The starting design was a 68-residue minibinder with three helices, modelled against a glyoxylase-like metal-dependent hydrolase (beta-lactamase superfamily II) from Actinomycetota.

Target sequence: MRQLAEGVFQLLGRPPHFMNAYLVDDVLVDAGTPAAGRRIVAQLRGRELAAHVVTHAHPDHFGSSHVVCEEFGIPLWAGADDAAAIETATPVPAAGWLPGLLAKGKMPPPHPVARRLVEGDQVGSFVVLDVPGHSPGHIALWRESDRTLLCGDVFFRLPKVSAPWNFLTFDVVRNHQAMRRLAALRPALVLFGHGKPLRDPDHLARVAAALPTPAGAE

Starting binder sequence: MPEAIIKILFLTIVIFPFIFKLDDDVDKNDPEFKEMREAFKEWVELVRKYEPDYFSSTDEDNEAFLSE

The predicted pose of the binder on its target:
């Protein structure tokens, strides 16, 4: 694991920085694809973990959640509006998403959601922000003391910082609102679901400023 | 930047684990694992050309993965 901030580590992935998972204090954030389980477990072995949190109910974020929660005997937490999709291992609704391709692949195992997170909840030293758009129950994690943001897939960095691609996004207009909200925080460190860490506090604001004007806002 | 190619390469890499299990047990000479590594190599080459600030002077993680 690579330390990025106080109590914040990025797990090594294959390939690097593509399907990111983080350790924040004693909480695992995201769990990659179903193929990532052994690699995640190996990096966390010998640690005392309190919980596993997923940013949203896409198969490349909760793919190994069942395996990790079983291995460490820890609960799974998720945003309230994504919890049912994780518990049933069914795709969240997404405009233009490729359900036919995932139907040929293996879906992640279902797992109970022990806690349905809402705005203002605590995950380690971080506060939960409810940021629906990319998925119905998407959450971000914010720590004001050092202005560290785990944004999940509200933004991509592949390699440019951008919105998540429309065909992967449940509600594009709502995700643009989430992007503007998170950009207004001017985070000193941004940790993505996909891409390398970003340490430019003005970068999200520049990306958000280039988004289409909201309907009825002139 | 060839954004369509960047997206295709990323999707190839993301879809691979859903088709081919046991990433830690994958034979390095397996044709499907090799295809994913070649897609990542091409992605890195395009990013270095069009978005050089994305990589720091110490991109050891990418080099380690590509040398497997």
């Amino acid at each position: 694991m690579r330390q990025l901030a106080e109590g914040v580590f990025q797990l090594l992935g294959r390939p690097p920085h593509f399907m990111n998972a983080y350790l924040v204090d004693d909480v695992l954030v995201d769990a990659g694809t179903p193929a990532a389980g052994r690699r995640i477990v190996a990096q966390l072995r010998g640690r005392e973990l309190a919980a596993h949190v997923v940013t949203h109910a896409h198969p490349d974020h909760f793919g190994s959640s069942h395996v990790v929660c079983e291995e460490f005997g820890i609960p799974l937490w998720a945003g309230a509006d994504d919890a049912a999709a994780i518990e049933t291992a069914t795709p969240v609704p997404a405009a233009g998403w490729l359900p036919g391709l995932l139907a040929k692949g293996k879906m992640p195992p279902p797992h109970p959601v022990a806690r349905r997170l809402v705005e203002g909840d605590q995950v380690g030293s971080f506060v939960v922000l409810d940021v629906p758009g990319h998925s119905p129950g998407h959450i971000a994690l914010w720590r004001e003391s050092d202005r560290t943001l785990l944004c999940g897939d509200v933004f991509f960095r592949l390699p440019k910082v951008s919105a998540p691609w429309n065909f992967l996004t449940f509600d594009v207009v709502r995700n643009h609102q989430a992007m503007r909200r998170l950009a207004a925080l001017r985070p000193a460190l941004v940790l993505f679901g996909h891409g390398k860490p970003l340490r430019d506090p003005d970068h999200l604001a520049r990306v958000a400023a280039a988004l289409p004007t909201p309907a009825g806002a002139e | 930047m060839p954004e369509a190619i960047i997206k295709i390469l990323f999707l190839t890499i993301v879809i691979f684990p859903f088709i081919f299990k046991l990433d830690d047990d994958v034979d390095k000479n397996d044709p499907e694992f090799k295809e994913m590594r070649e897609a990542f190599k091409e992605w890195v080459e395009l990013v270095r050309k069009y978005e050089p600030d994305y990589f720091s002077s110490t991109d050891e993680d990418n080099e380690a993965f590509l040398s497997e």

All structures and outcomes described here were computed predictions, and none was measured by experiment.

Helix 1 laid hydrophobic side chains across the target's loops, with binder F10 against target F18, L158 and W165. From helix 2, F40 covered target P15, P16 and F18, while W43 and V47 met target P159. Acidic residues surrounded this patch: binder D24, D25, D59, D61 and E68 paired with target R39, R38, K196, R2 and R14, respectively. Each candidate was made from the best design so far, called the parent, and compared with it.

Candidate 1, I13L/F18N/D59N, was predicted to bind far worse and was discarded. In the parent, binder I13 had rested on target P15 and F18, binder F18 on target T33, P34, P59 and L102, and binder D59 had paired with target K196. The candidate could not be placed reliably. Losing an aromatic ring or a negative charge could have been responsible, but the substitutions were not separated.

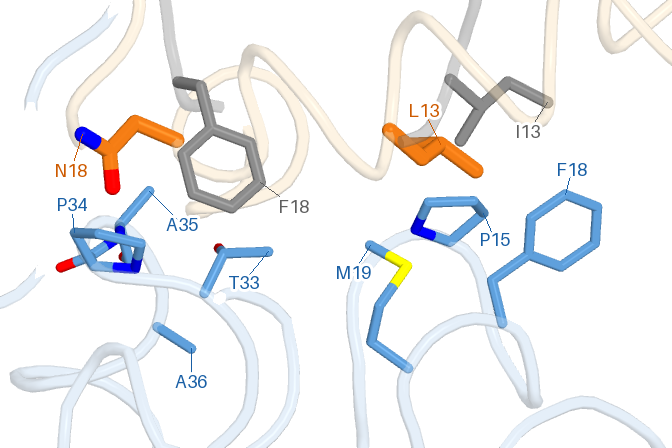
Binder F18N and I13L laid onto the parent's pose near target P15, F18, T33 and P34, with old side chains gray, new ones orange and target residues blue. Throughout, dashed lines are the polar contacts of just the one model drawn; the text follows the consensus of the predictions, so the two can differ.

Candidate 2, N62D, was a better predicted binder and became the parent. On helix 3, N62 had only grazed target P16, whereas D62 formed a salt bridge with target K196. Aspartate is nearly the same size as asparagine, so the benefit probably came from placing a negative charge beside the lysine. Binder F55 also settled against that lysine, and binder D59 gained contacts with target R2 and H17.

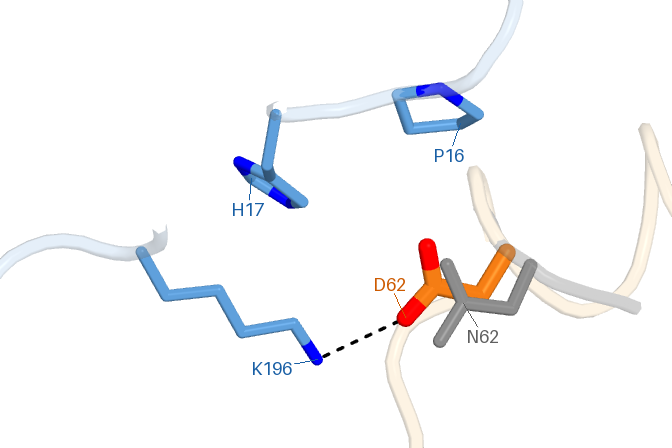
Binder N62D with target P16, H17 and K196.

For candidate 3, L11I/E51L was predicted to be strongly deleterious, and the parent stayed. L11 in helix 1 had lain against target W165 and F167, and binder loop residue E51 against target P159 and K160. No dependable pose emerged. A beta-branched side chain may have fitted the helix poorly, or removing an acid near a lysine may have hurt.

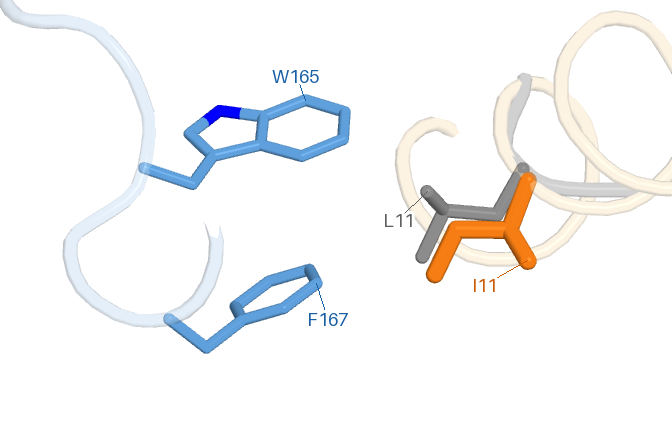
Binder L11I with target W165 and F167.

Candidate 4 carried E3D/K21A/M36I, was a much poorer predicted binder and was dropped. Binder E3 and K21 in helix 1 and M36 in helix 2 had only brushed target K160, K106 and P15, respectively. A21 kept its faint contact, while D3 and I36 made no lasting ones. Binder R37 came close to target R14, a possible repulsion, although binder E51 gained a salt bridge with target K160. These modest changes did not readily explain so large a loss.

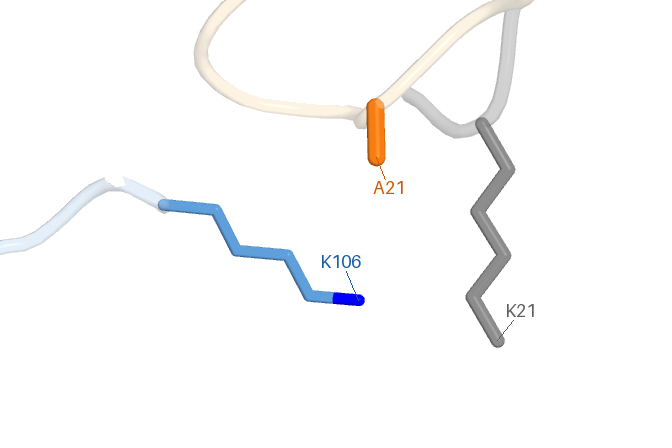
Binder K21A with target K106.

I19S, candidate 5, was predicted to be very harmful and was not kept. Neither side chain at this helix 1 position held a steady contact with the target, and binder E51 again gained its bridge to target K160, so the contacts did not explain the result. A small polar residue may have weakened hydrophobic packing that positioned the helix.

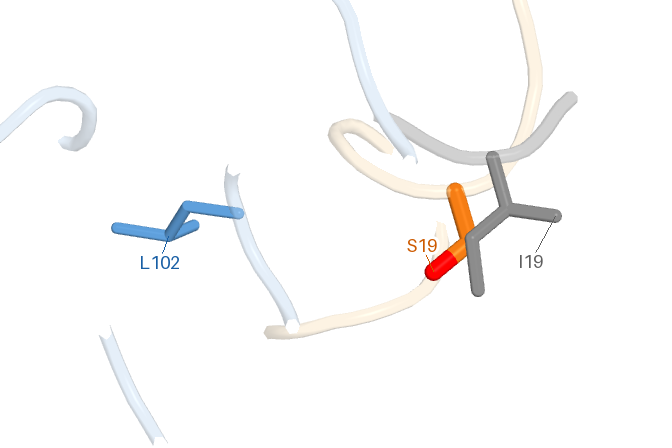
Binder I19S with target L102.

With F16S/S57E/T58G, candidate 6 was predicted to bind better and replaced the parent. None of the original residues had engaged the target consistently. In the loop before helix 3, E57 now formed a salt bridge with target R199, and the G58 backbone hydrogen-bonded to target K196. S16 in helix 1 just reached target M19. The new loop contacts plausibly outweighed those lost by binder I6 with target P159 and by binder D59 with target R2 and H17, though no single substitution could be credited.

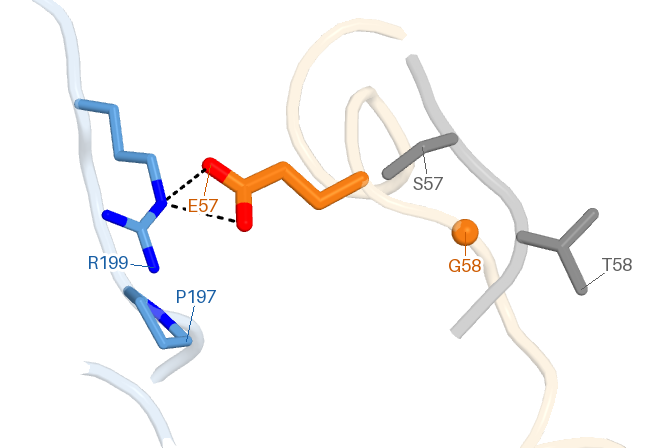
Binder S57E and T58G with target P197 and R199, the old binder laid onto the new pose.

Candidate 7, D23P/E51Y, was a poorer predicted binder and was set aside. Binder loop residue D23 had formed a salt bridge with target K106, while P23 merely skimmed target A35 and R38. Y51 lay against target P159 and K160 as the glutamate had, but without its charge. Among other shifts, binder W43 lost contact with target P159. Removing acids near lysines was a plausible cost, as was constraining the loop with proline.

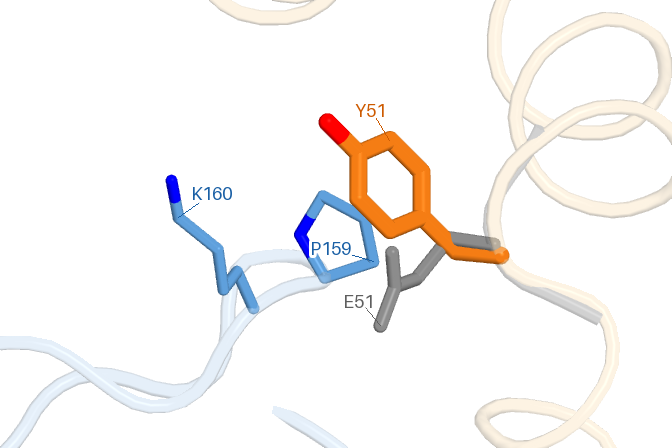
Binder E51Y with target P159 and K160.

In candidate 8, P17A/S56G was predicted to be beneficial, and both substitutions were carried forward. Neither position touched the target steadily before or after, which suggested an indirect effect. Alanine restores a backbone hydrogen-bond donor that proline lacks, which may have steadied helix 1, and glycine may have relaxed the loop before helix 3. The backbone of binder V26 gained a hydrogen bond to target R14, and binder E60 met target R2. Binder E57 shifted its packing from target R199 to P197, while binder F40 lost target P16.

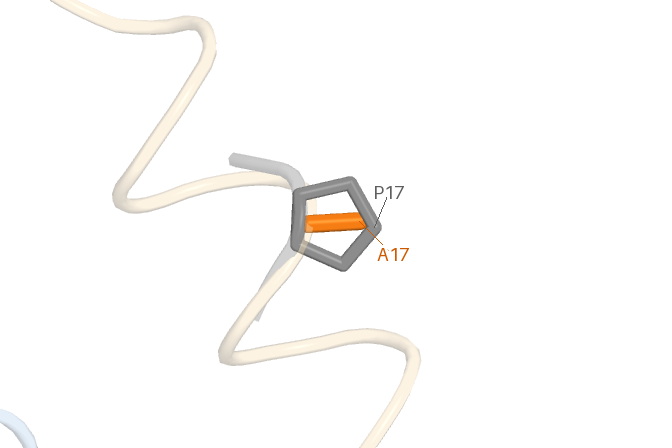
Binder P17A, with no target residue close enough to be drawn.

Candidate 9, F40M/F65I, was predicted to bind much worse, leaving the parent in place. F40 in helix 2 had covered target P15 and F18, and F65 in helix 3 had covered target R14, P15 and P16. The candidate had no trustworthy pose. Flat aromatic rings often pack well against prolines, and the loss suggested that hydrophobicity alone was insufficient at one or both positions.

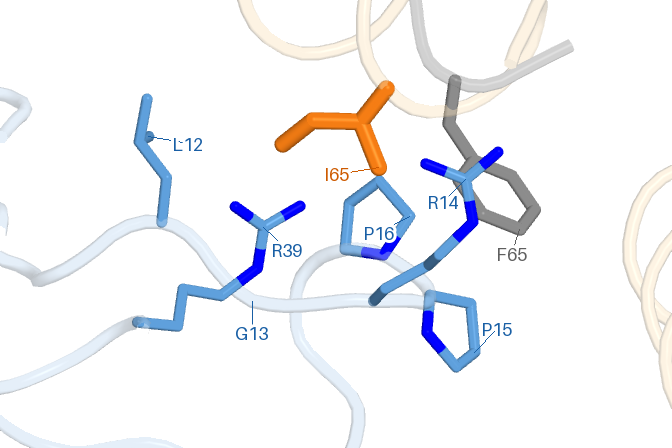
Binder F65I with nearby target residues, including R14, P15 and P16.

L9R/G58A, candidate 10, was predicted to be neutral and was not adopted. R9 in helix 1 lay on target W165 as L9 had, perhaps because the long arginine side chain can also cover an indole ring. In the loop, the parent's backbone hydrogen bond from G58 to target H17 gave way to packing of A58 on target R2. The backbone of binder E57 gained a hydrogen bond to target K196, so gains and losses may have balanced.

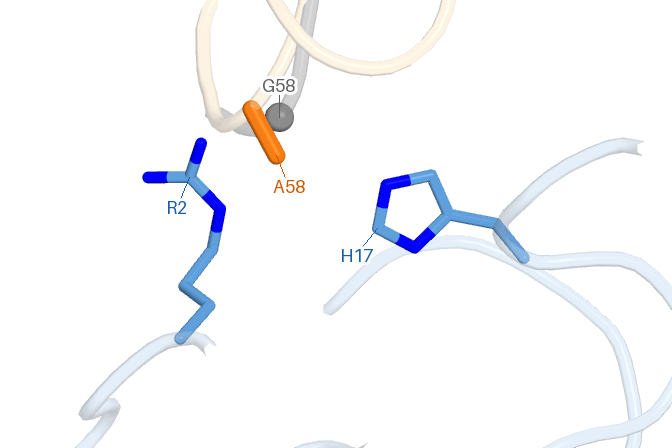
Binder G58A with target R2 and H17.

Candidate 11 combined T12L/V14M/F40Y, was predicted to bind worse and was rejected. In helix 1, L12 lost the contacts T12 had made with target L158 and W165, while M14 reached target M19 and D60 from a previously unengaged position. Y40 kept target P15 and F18 and added packing and a hydrogen bond to the backbone of target P16. The pose also shifted: binder E3, K7 and F10 gained contacts as binder I8, L9 and I13 lost theirs with target P159 or W165. The local gains apparently did not make up for that displacement.

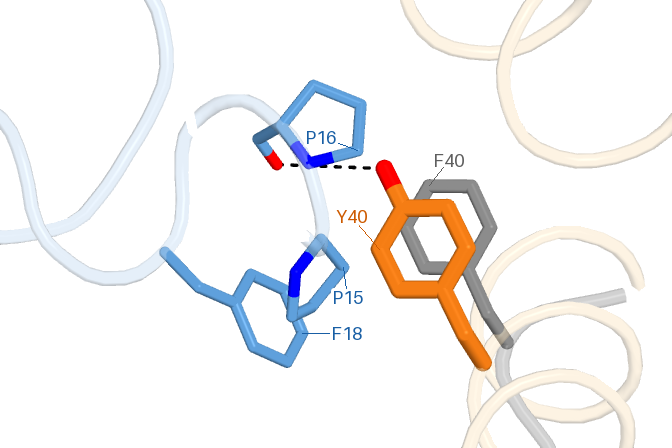
Binder F40Y with target P15, P16 and F18.

Candidate 12, I19M, was predicted to bind about as well as the parent, which was retained. Unlike in the earlier parent, binder I19 now sat against target P15, F18 and M19. Methionine preserved those contacts, and its backbone hydrogen-bonded to target T33. Taken with I19S, this suggested that the position needed hydrophobic bulk more than an exact shape.

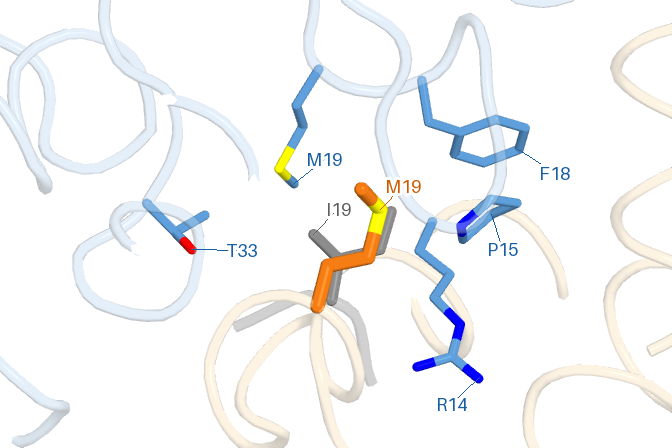
Binder I19M with target R14, P15, F18, M19 and T33.

The I15L substitution in candidate 13 was predicted to be harmless but brought no gain, so the parent stayed. In helix 1, I15 had touched target P15 and F18, whereas L15 kept only the phenylalanine. A similarly sized hydrophobic residue against that ring seemed sufficient.

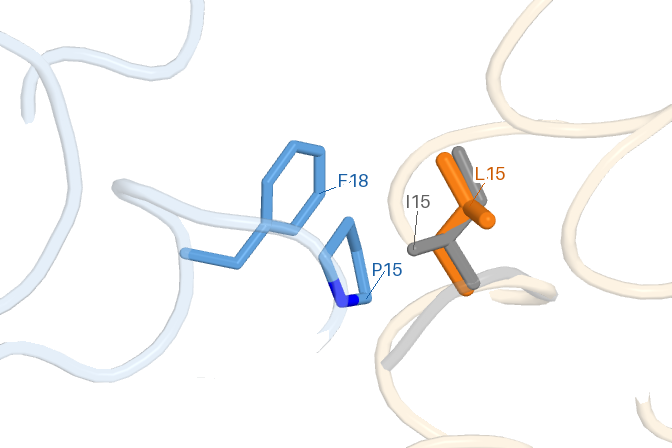
Binder I15L with target P15 and F18.

S16L/F40L/W43M made candidate 14 a far poorer predicted binder, and it was discarded. Binder S16 had made only glancing contact with target F18 and M19. In helix 2, F40 had lain on target P15 and F18, and W43 had spanned target F18 and P159. No reliable pose was found. As in candidate 9, aromatic rings had been replaced by aliphatic side chains, a plausible cause, although added bulk at binder position 16 could also have contributed.

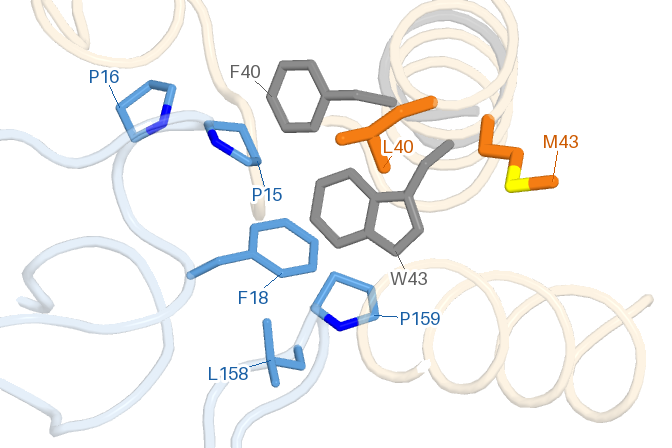
Binder F40L and W43M laid onto the parent's pose, with target P15, P16, F18, L158 and P159.

Candidate 15, T12Y/F55D, was predicted to bind far worse and was not kept. Y12 lost the threonine's packing on target L158 and W165, and loop residue D55 lost the phenylalanine's light touch on target K196. The pose moved, again taking binder I8, L9 and I13 off target P159 and W165. Both candidates that enlarged binder T12 showed this shift, hinting at limited room there, though neither tested it alone.

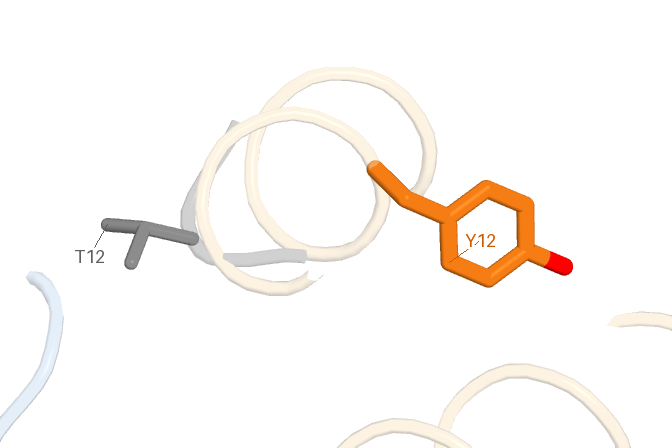
Binder T12Y, the old binder laid onto the new pose, with no target residue close enough to be drawn.

For candidate 16, E57D was predicted to be neutral, and the parent was unchanged. The shorter loop side chain kept the salt bridge with target R199 but no longer rested on target P197. Charge appeared to matter more here than reach.

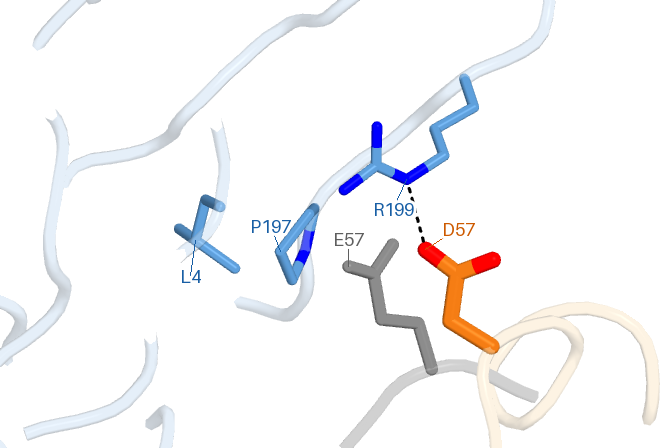
Binder E57D with target L4, P197 and R199.

The best design overall was candidate 8, carrying F16S/P17A/S56G/S57E/T58G/N62D. It was predicted to bind far better than the starting design, and its interface was modelled with confidence.

Final binder sequence: MPEAIIKILFLTIVISAFIFKLDDDVDKNDPEFKEMREAFKEWVELVRKYEPDYFGEGDEDDEAFLSE

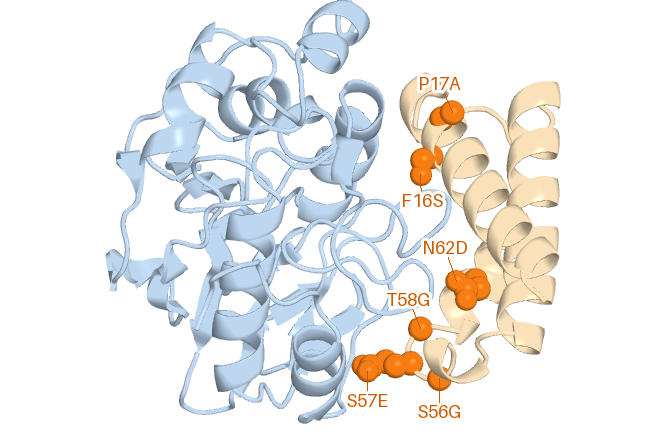
The whole final complex, with the target pale blue, the binder pale orange and side chains that differ from the start as orange spheres.

The predictions favored a hydrophobic center over the target's loops. Aromatic binder residues F40, W43 and F65 covered target P15, P16, F18 and P159. In helix 1, position 15 accepted isoleucine or leucine, position 19 accepted isoleucine or methionine, and F20 lay against target M19, T33, P59 and D60. The small binder residue T12 fitted against target L158 and W165, with binder I8, L9 and I13 packing nearby.

Around that center, the predictions favored acids facing the target's basic residues: binder E57 or D57 toward target R199, binder D59 and D62 toward target K196, binder E60 and D61 toward target R2, and binder E68 toward target R14. Only N62D was shown to be a predicted gain by itself, while the other retained substitutions, including the loop glycines and the removal of a helical proline, were favored in combination. The predictions argued against serine at binder position 19 and, less certainly because the substitutions came in groups, against replacing the central aromatics with aliphatic residues, enlarging binder T12 or removing acids near target lysines.